# Shaping a minibinder against LolA

An arginine, the last of three set close together in the sequence, stands out on one strand of this site. It belongs to the target, the lipoprotein carrier LolA from Sphaerotilaceae, for which we are refining a helical binder of 73 residues. Nobody has measured binding here: every structure and outcome is a computed prediction.

Target sequence: MRAQTFDLATLMQRMAQRKSGQARFTEERIVSGIDSPLTASGVLSYAAPDRFTRQTLQPTQETMAVQGRTLLLKRSGRTRQMDMDTVPELAALLDALRATLTGDSALLHRHFTVSLSGNDAQWTLRLLPADERLARQVQQIELVGQGADLRSIELRLTGGDRSLMLIEPLSPLAPAPR

Starting binder: DEDRRLRAALLGEPLAAFLLAGYSDAADPDIAVRIVRRAFRNAGVDGEAAAEEFLEDMYPDVVERLRRRRRRR

The predicted pose of the binder on its target:
Amino acid sequence: MRAQTFDLATLMQRMAQRKSGQARFTEERIVSGIDSPLTASGVLSYAAPDRFTRQTLQPTQETMAVQGRTLLLKRSGRTRQMDMDTVPELAALLDALRATLTGDSALLHRHFTVSLSGNDAQWTLRLLPADERLARQVQQIELVGQGADLRSIELRLTGGDRSLMLIEPLSPLAPAPR
Amino acid sequence: DEDRRLRAALLGEPLAAFLLAGYSDAADPDIAVRIVRRAFRNAGVDGEAAAEEFLEDMYPDVVERLRRRRRRR
């Protein structure tokens, strides 16, 4: 009834047109058994097809980067390199983000039942685990966006933990500091 | 079962790193420990020793704060 062809394929095509980007994020995490939410902020970066980086700046400086199938954690002068393929559940979580940013519908459906609601002005992509192994860790991922801009990611984990990341794409006039 | 335990050990560190990303606990090292132990447990790893080793290797600042708290009292 609204826009003629807003569907998952159209959304994915639009997302695929952006080959790189940066954004500021704020994140709030609720951990079961902890009374106060935890918060963090920093910068997200991505470059198609297979690089993305989360640089936490507050409260502690740390970088988590994915390139190909390699996860790299850097903090406090220490580095840990890990293979995502030994951790299928983690690979699925990171693949959800990557697939959305690059418009890769096949990758999304590899791990999740996918439903889309809303329209181009504001859409919601809801991801439910496709198998029991993933469901042991993840209850749901929900992404919200506007046009080609991802604006939030909510992760709900089993056991009651949640995170909500709010994402503000960087404008051409105000590049993120280092 | 041995295969499950070995696989669970391989899963714990990356999941813990992912789940710790972005936490804001500057004052309470117990939050980081709880998250890491839960990640190892949810991955099916016999978790406490492996989780402590991971914390010591990658989050020594958290471990030192916890040790100071425990030794003072």

That arginine is the target's Arg80, and its companions are Arg75 and Arg78. Each trial mutates the best binder so far, called the working design, and is compared with it.

## Across the binder's face

Trial 1. In which direction does F18R/R38S/E56K shift affinity for the target?

Prediction: Sharply downward, with no reliable pose. Binder Phe18, in helix 1, normally rests against target Leu90, Leu93, Leu94 and Leu155, an oily setting that should suit arginine poorly. Binder Arg38 also gives up the charge that pairs with target Asp161, and Lys56 may repel target Arg78. Any of these could contribute.

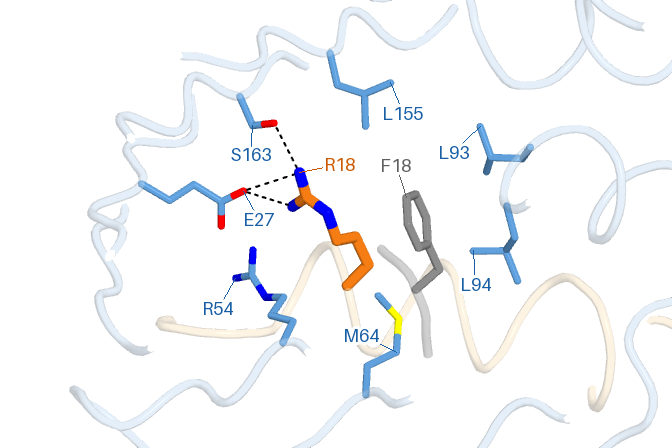
F18R near target Leu93, Leu94 and Leu155, with the old side chain gray, the new one orange and target residues blue. Each close-up shows one of several predicted models, with close polar atoms joined by dashes; the text goes by what most predictions agree on, which may be fewer bonds.

Trial 2. Weaker or stronger: the binder with E13R/L20I/M58K?

Prediction: Much weaker, and its placement is uncertain. In the working design, Glu13 forms a salt bridge with target Arg80, while Met58 lies against target Leu73 and Arg78 through Arg80. Positive charges at both positions plausibly repel these arginines. Binder Leu20 only grazes target Arg29, and its part is unknown.

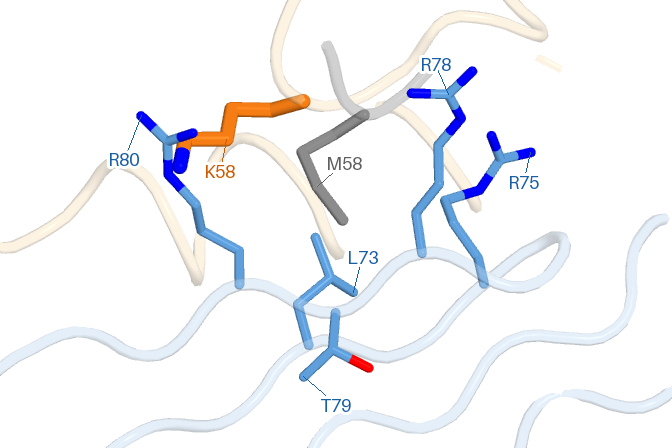
M58K, laid onto the earlier pose, beside target Leu73, Arg75, Arg78 and Arg80.

Trial 3. Does the D25A variant bind less or more avidly than the working design?

Prediction: Less avidly, and without a dependable pose. Asp25, in the binder loop after helix 1, merely brushes target Pro59, so contacts do not explain the loss. The aspartate may help shape the loop.

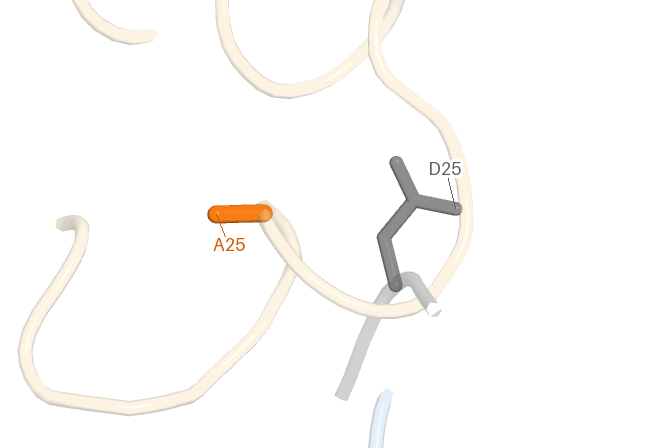
D25A, laid onto the earlier pose, with no target residue close enough to draw.

Trial 4. Is the E13D/E56D/Y59V version a better binder?

Prediction: No, it is far poorer, with no settled position on the target. Aspartate keeps glutamate's charge but shortens its reach, which could strain the bridge from binder position 13 to target Arg80. Valine also lacks the ring that binder Tyr59 lays against target Arg75. The mutations' separate effects remain unknown.

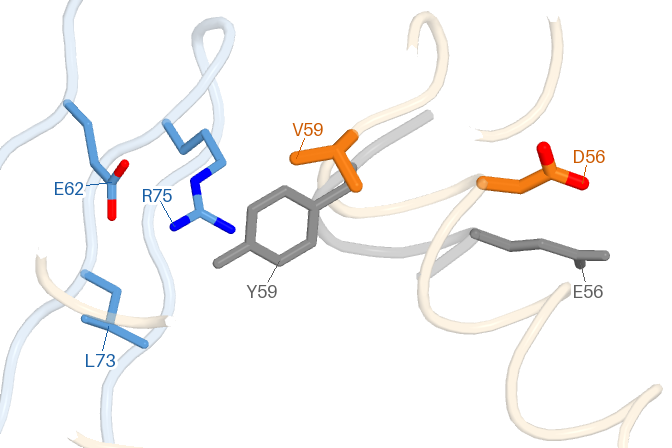
Y59V and E56D with target Glu62, Leu73 and Arg75.

Trial 5. Which way does A17S/F18Y/V45I move affinity?

Prediction: Downward, and the pose is doubtful. Binder Ala17 sits lightly by target Met64, Leu73 and Met82, and Phe18 sits among target leucines. Both gain a hydroxyl, which may be costly to bury there. Binder Val45 has no lasting target contact to lose.

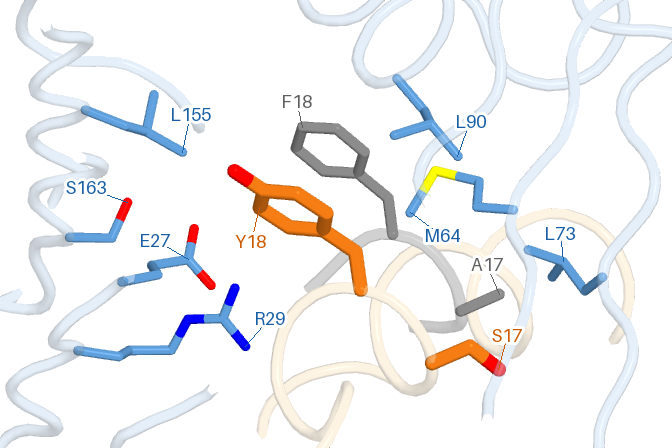
F18Y and A17S among target Met64, Leu73, Leu90 and Leu155.

## The end of helix 1 and the following loop

Trial 6. Weaker or stronger: the binder with L19R?

Prediction: Stronger, so L19R enters the working design. Like the leucine, binder Arg19 hydrogen-bonds through its backbone to target Arg29 and touches target Leu157. Elsewhere, binder Leu11 and Phe54 pick up target Thr86 and Met82, respectively, while binder Ala21 and Ile35 lose packing. The gain may reflect a small resettling, since the arginine finds no new partner.

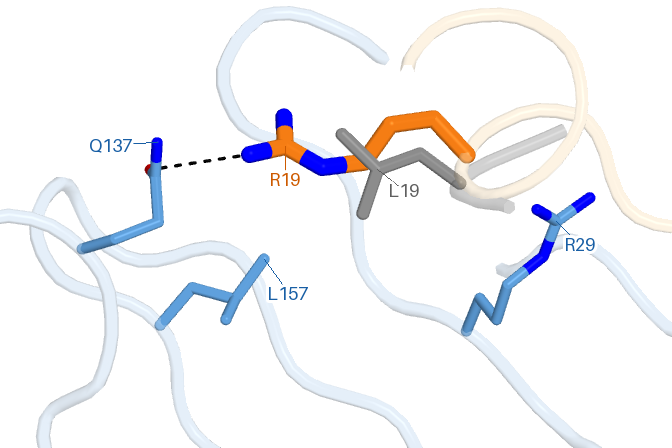
L19R beside target Arg29, Gln137 and Leu157.

Trial 7. Does the A17Y variant hold the target less or more avidly?

Prediction: Less avidly. Binder Ala17 packs against target Met82, whereas tyrosine reaches target Glu62, Met64 and Leu73. Binder Phe54 loses Met82 as well. The ring touches more residues, but may disturb the fit around it.

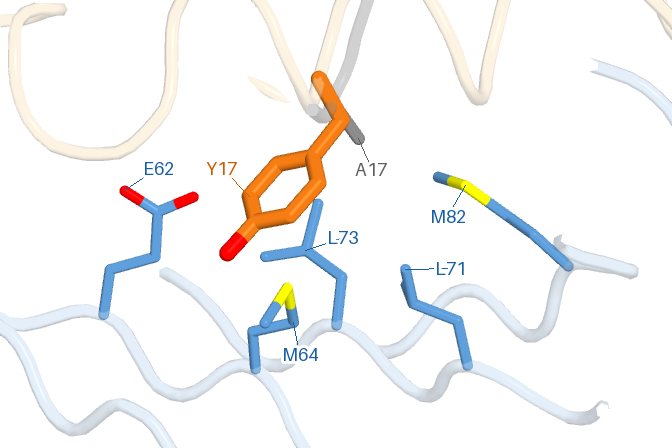
A17Y among target Glu62, Met64, Leu73 and Met82.

Trial 8. Does A26S/A27L/D30E make a better binder than the working design?

Prediction: Yes, a far better one, and all three mutations are carried forward. Binder Ser26 settles against target Pro59, which alanine hardly reached, and Leu27 adds a nonpolar contact with target Leu38. Binder Glu30, like the aspartate, makes no consistent contact. Nearby, binder Tyr23 gains a hydrogen bond to target Glu27 and packs against target Arg29, although binder Ile31 lets go of Leu38. A better-seated loop is a reasonable explanation, with the credit belonging to the set.

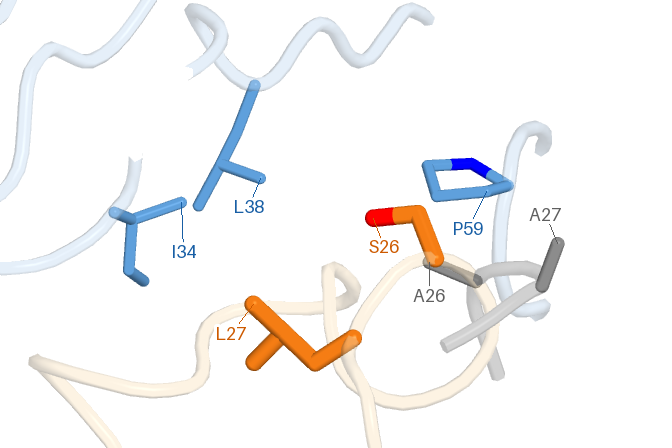
A26S and A27L with target Ile34, Leu38 and Pro59.

## Along helix 1

Trial 9. In which direction does P14V shift affinity?

Prediction: Steeply downward. Binder Pro14 contacts target Met82 and Val87; valine keeps Met82 but trades Val87 for target Leu71 and Leu90. The preceding helix turns change partners, and binder Leu10 loses its backbone hydrogen bond to target Thr86. In this setting, valine seems to unseat the helix.

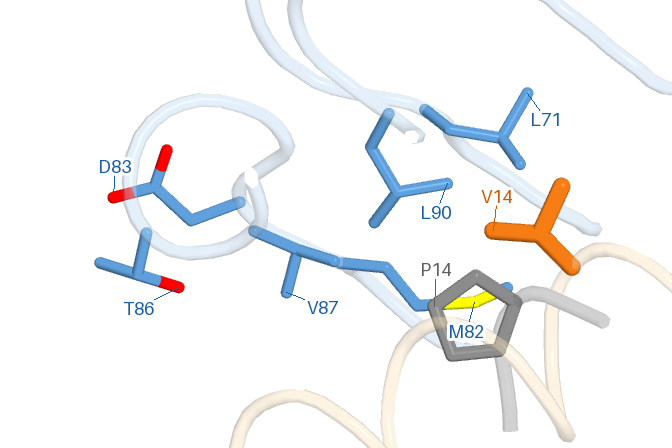
P14V near target Leu71, Met82, Val87 and Leu90.

Trial 10. Weaker or stronger: the binder with L10T?

Prediction: Neither, so the working design keeps Leu10. Threonine preserves the backbone hydrogen bond to target Thr86, which needs no particular side chain, and adds packing there without evident benefit.

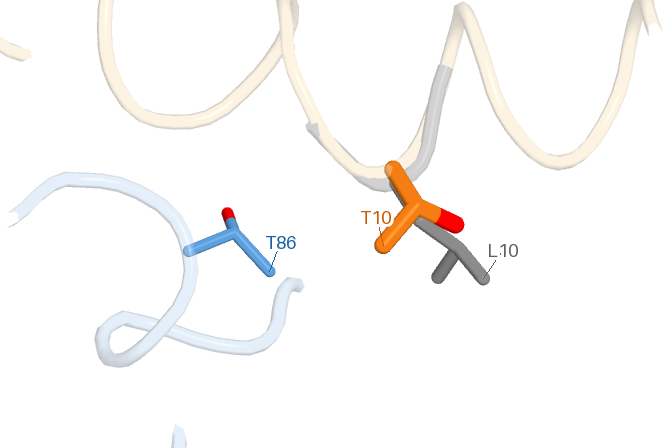
L10T next to target Thr86.

Trial 11. Does the A8S variant bind less or more avidly?

Prediction: About equally avidly, and the mutation is set aside. Neither side chain at binder position 8 stays in touch with the target, which fits the lack of effect.

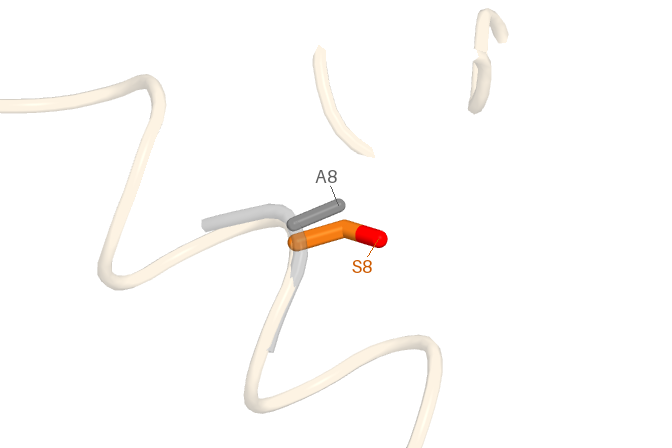
A8S, with no target residue near enough to be shown.

Trial 12. Is the A9V/L10T/L11R/P14V version the better binder?

Prediction: Yes, and it becomes the working design. Binder Leu11 only packed against target Thr86. Arginine there also hydrogen-bonds to that residue's backbone, touches target Val87 and forms a salt bridge with target Glu89. Binder Thr10 trades its backbone hydrogen bond for packing on target Met82, Asp83 and Thr86, while Val9 makes no stable contact. Binder Val14 adds target Leu71 and this time retains Val87.

P14V alone was strongly unfavorable and L10T neutral, so context matters. Arg11 may anchor the helix where valine fits, though no trial isolates it.

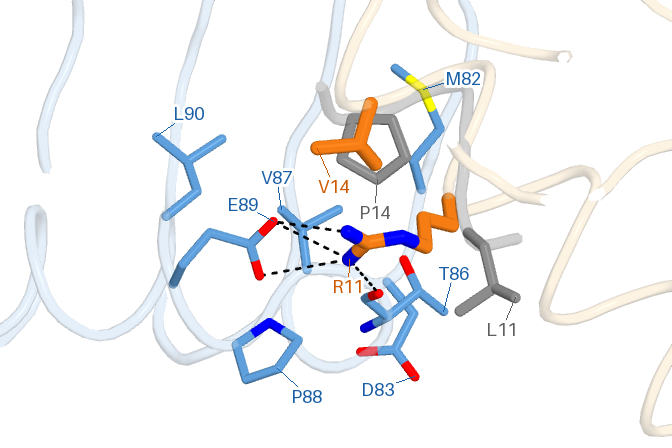
P14V and L11R with target Met82, Thr86, Val87 and Glu89.

Trial 13. Which way does R11T/A21L/Y23F move affinity?

Prediction: Far downward. Binder Thr11 keeps the hydrogen bond to target Thr86 but loses the Glu89 bridge. Binder Phe23 packs as tyrosine did, yet has no hydroxyl for target Glu27. Binder Leu21 presses on target Arg54, Glu62 and Met64, and its backbone bond to Arg54 disappears, as does the one between binder Gly22 and target Thr60. Packing apparently cannot make up for these polar links.

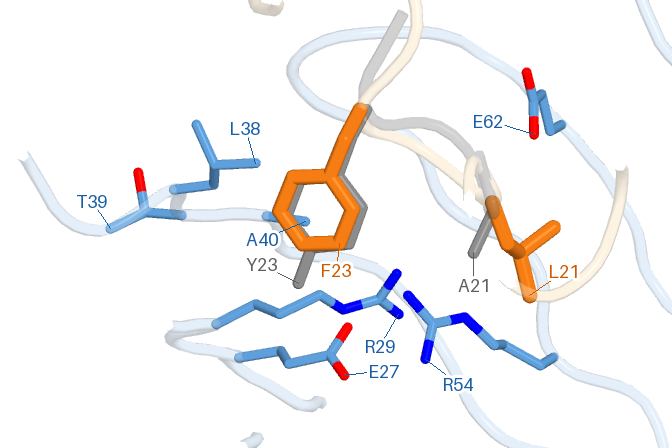
Y23F and A21L near target Glu27, Arg29, Leu38, Arg54 and Glu62.

Trial 14. Weaker or stronger: the binder with R11F/A17K/L27M?

Prediction: Much weaker, and the binder shifts position. Its Phe11 touches target Val87 and Gln137 but cannot pair with Glu89. Binder Lys17 gains a salt bridge to target Glu62, where alanine had none, yet Val14 leaves target Met82 and Val87. Binder Met27 only skims target Leu38. The new bridge does not appear to repay these losses.

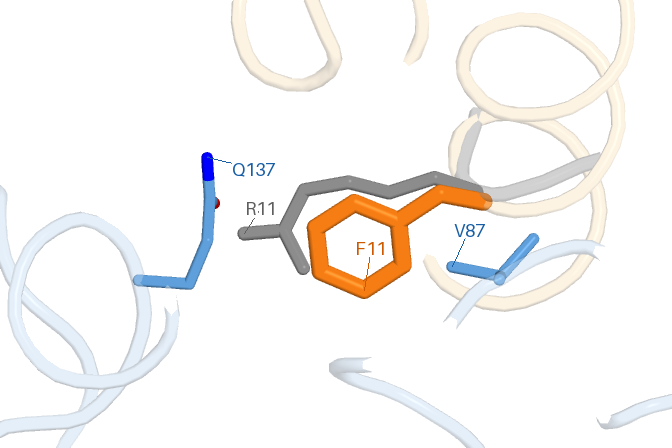
R11F near target Val87 and Gln137, with the old binder laid onto the new pose.

## The start of helix 4

Trial 15. Does the P60T variant bind less or more avidly?

Prediction: Far less avidly. Binder Pro60 rests on target Ser76, while threonine just grazes target Arg78. Farther off, binder Asp25 loses target Pro59. Proline often suits a helix's first turn, and its rigidity may hold this region in place.

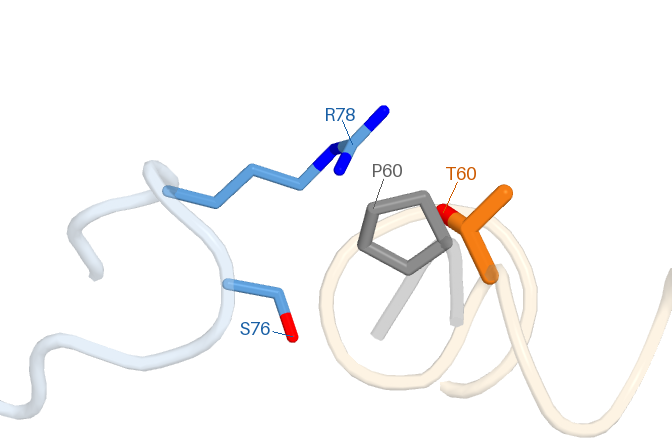
P60T beside target Ser76 and Arg78.

Trial 16. Is the D61E version a better binder?

Prediction: No, it is a poorer one. Binder Glu61 keeps aspartate's salt bridge to target Arg75 and adds a hydrogen bond to target Ser76, but binder Tyr59 loses target Leu73. The longer side chain may nudge its neighbors out of place.

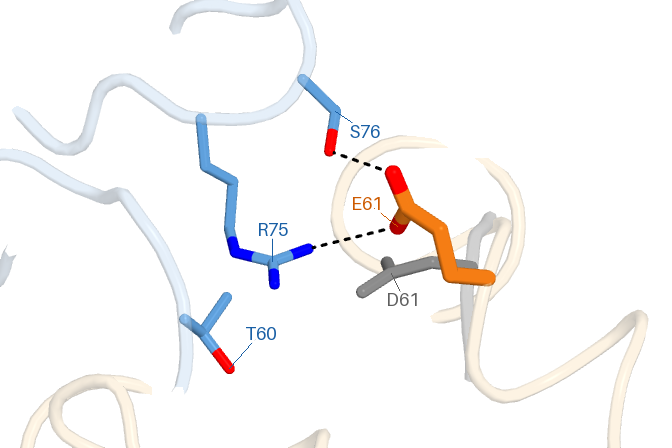
D61E with target Thr60, Arg75 and Ser76.

## The whole interface

The best design comes from trial 12 and carries A9V/L10T/L11R/P14V/L19R/A26S/A27L/D30E. It is predicted to bind far better than the starting binder, and its modelled interface is a confident one.

Final binder: DEDRRLRAVTRGEVLAAFRLAGYSDSLDPEIAVRIVRRAFRNAGVDGEAAAEEFLEDMYPDVVERLRRRRRRR

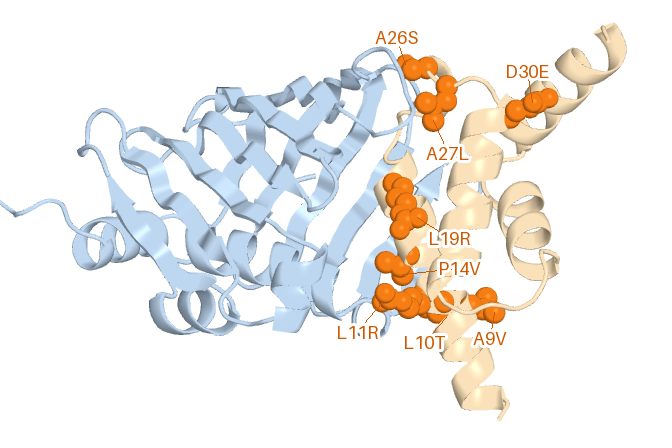
The final complex, with the target pale blue, the binder pale orange and side chains that differ from the start as orange spheres.

Along binder helix 1, the predictions favor Arg11 facing target Glu89, a small residue at 17, and nonpolar Phe18 against target Leu90. Val14 is favored only alongside the mutations at 9 to 11. Arg19 outperforms leucine, for unclear reasons.

In the binder's loop, they favor Tyr23 with its hydroxyl toward target Glu27, Asp25 and Ser26 by target Pro59, and Leu27 on target Leu38. Around the target's three arginines, they favor acidic Glu13 and Asp57 at Arg80, short Asp61 at Arg75, and packing from Met58, Tyr59 and Pro60.

The predictions argue against bulk at binder position 17, threonine at 60 and a longer acid at 61. Less certainly, since these mutations came in groups, they also discourage polar groups at 18, bulk at 21 and positive charges facing target Arg78 and Arg80.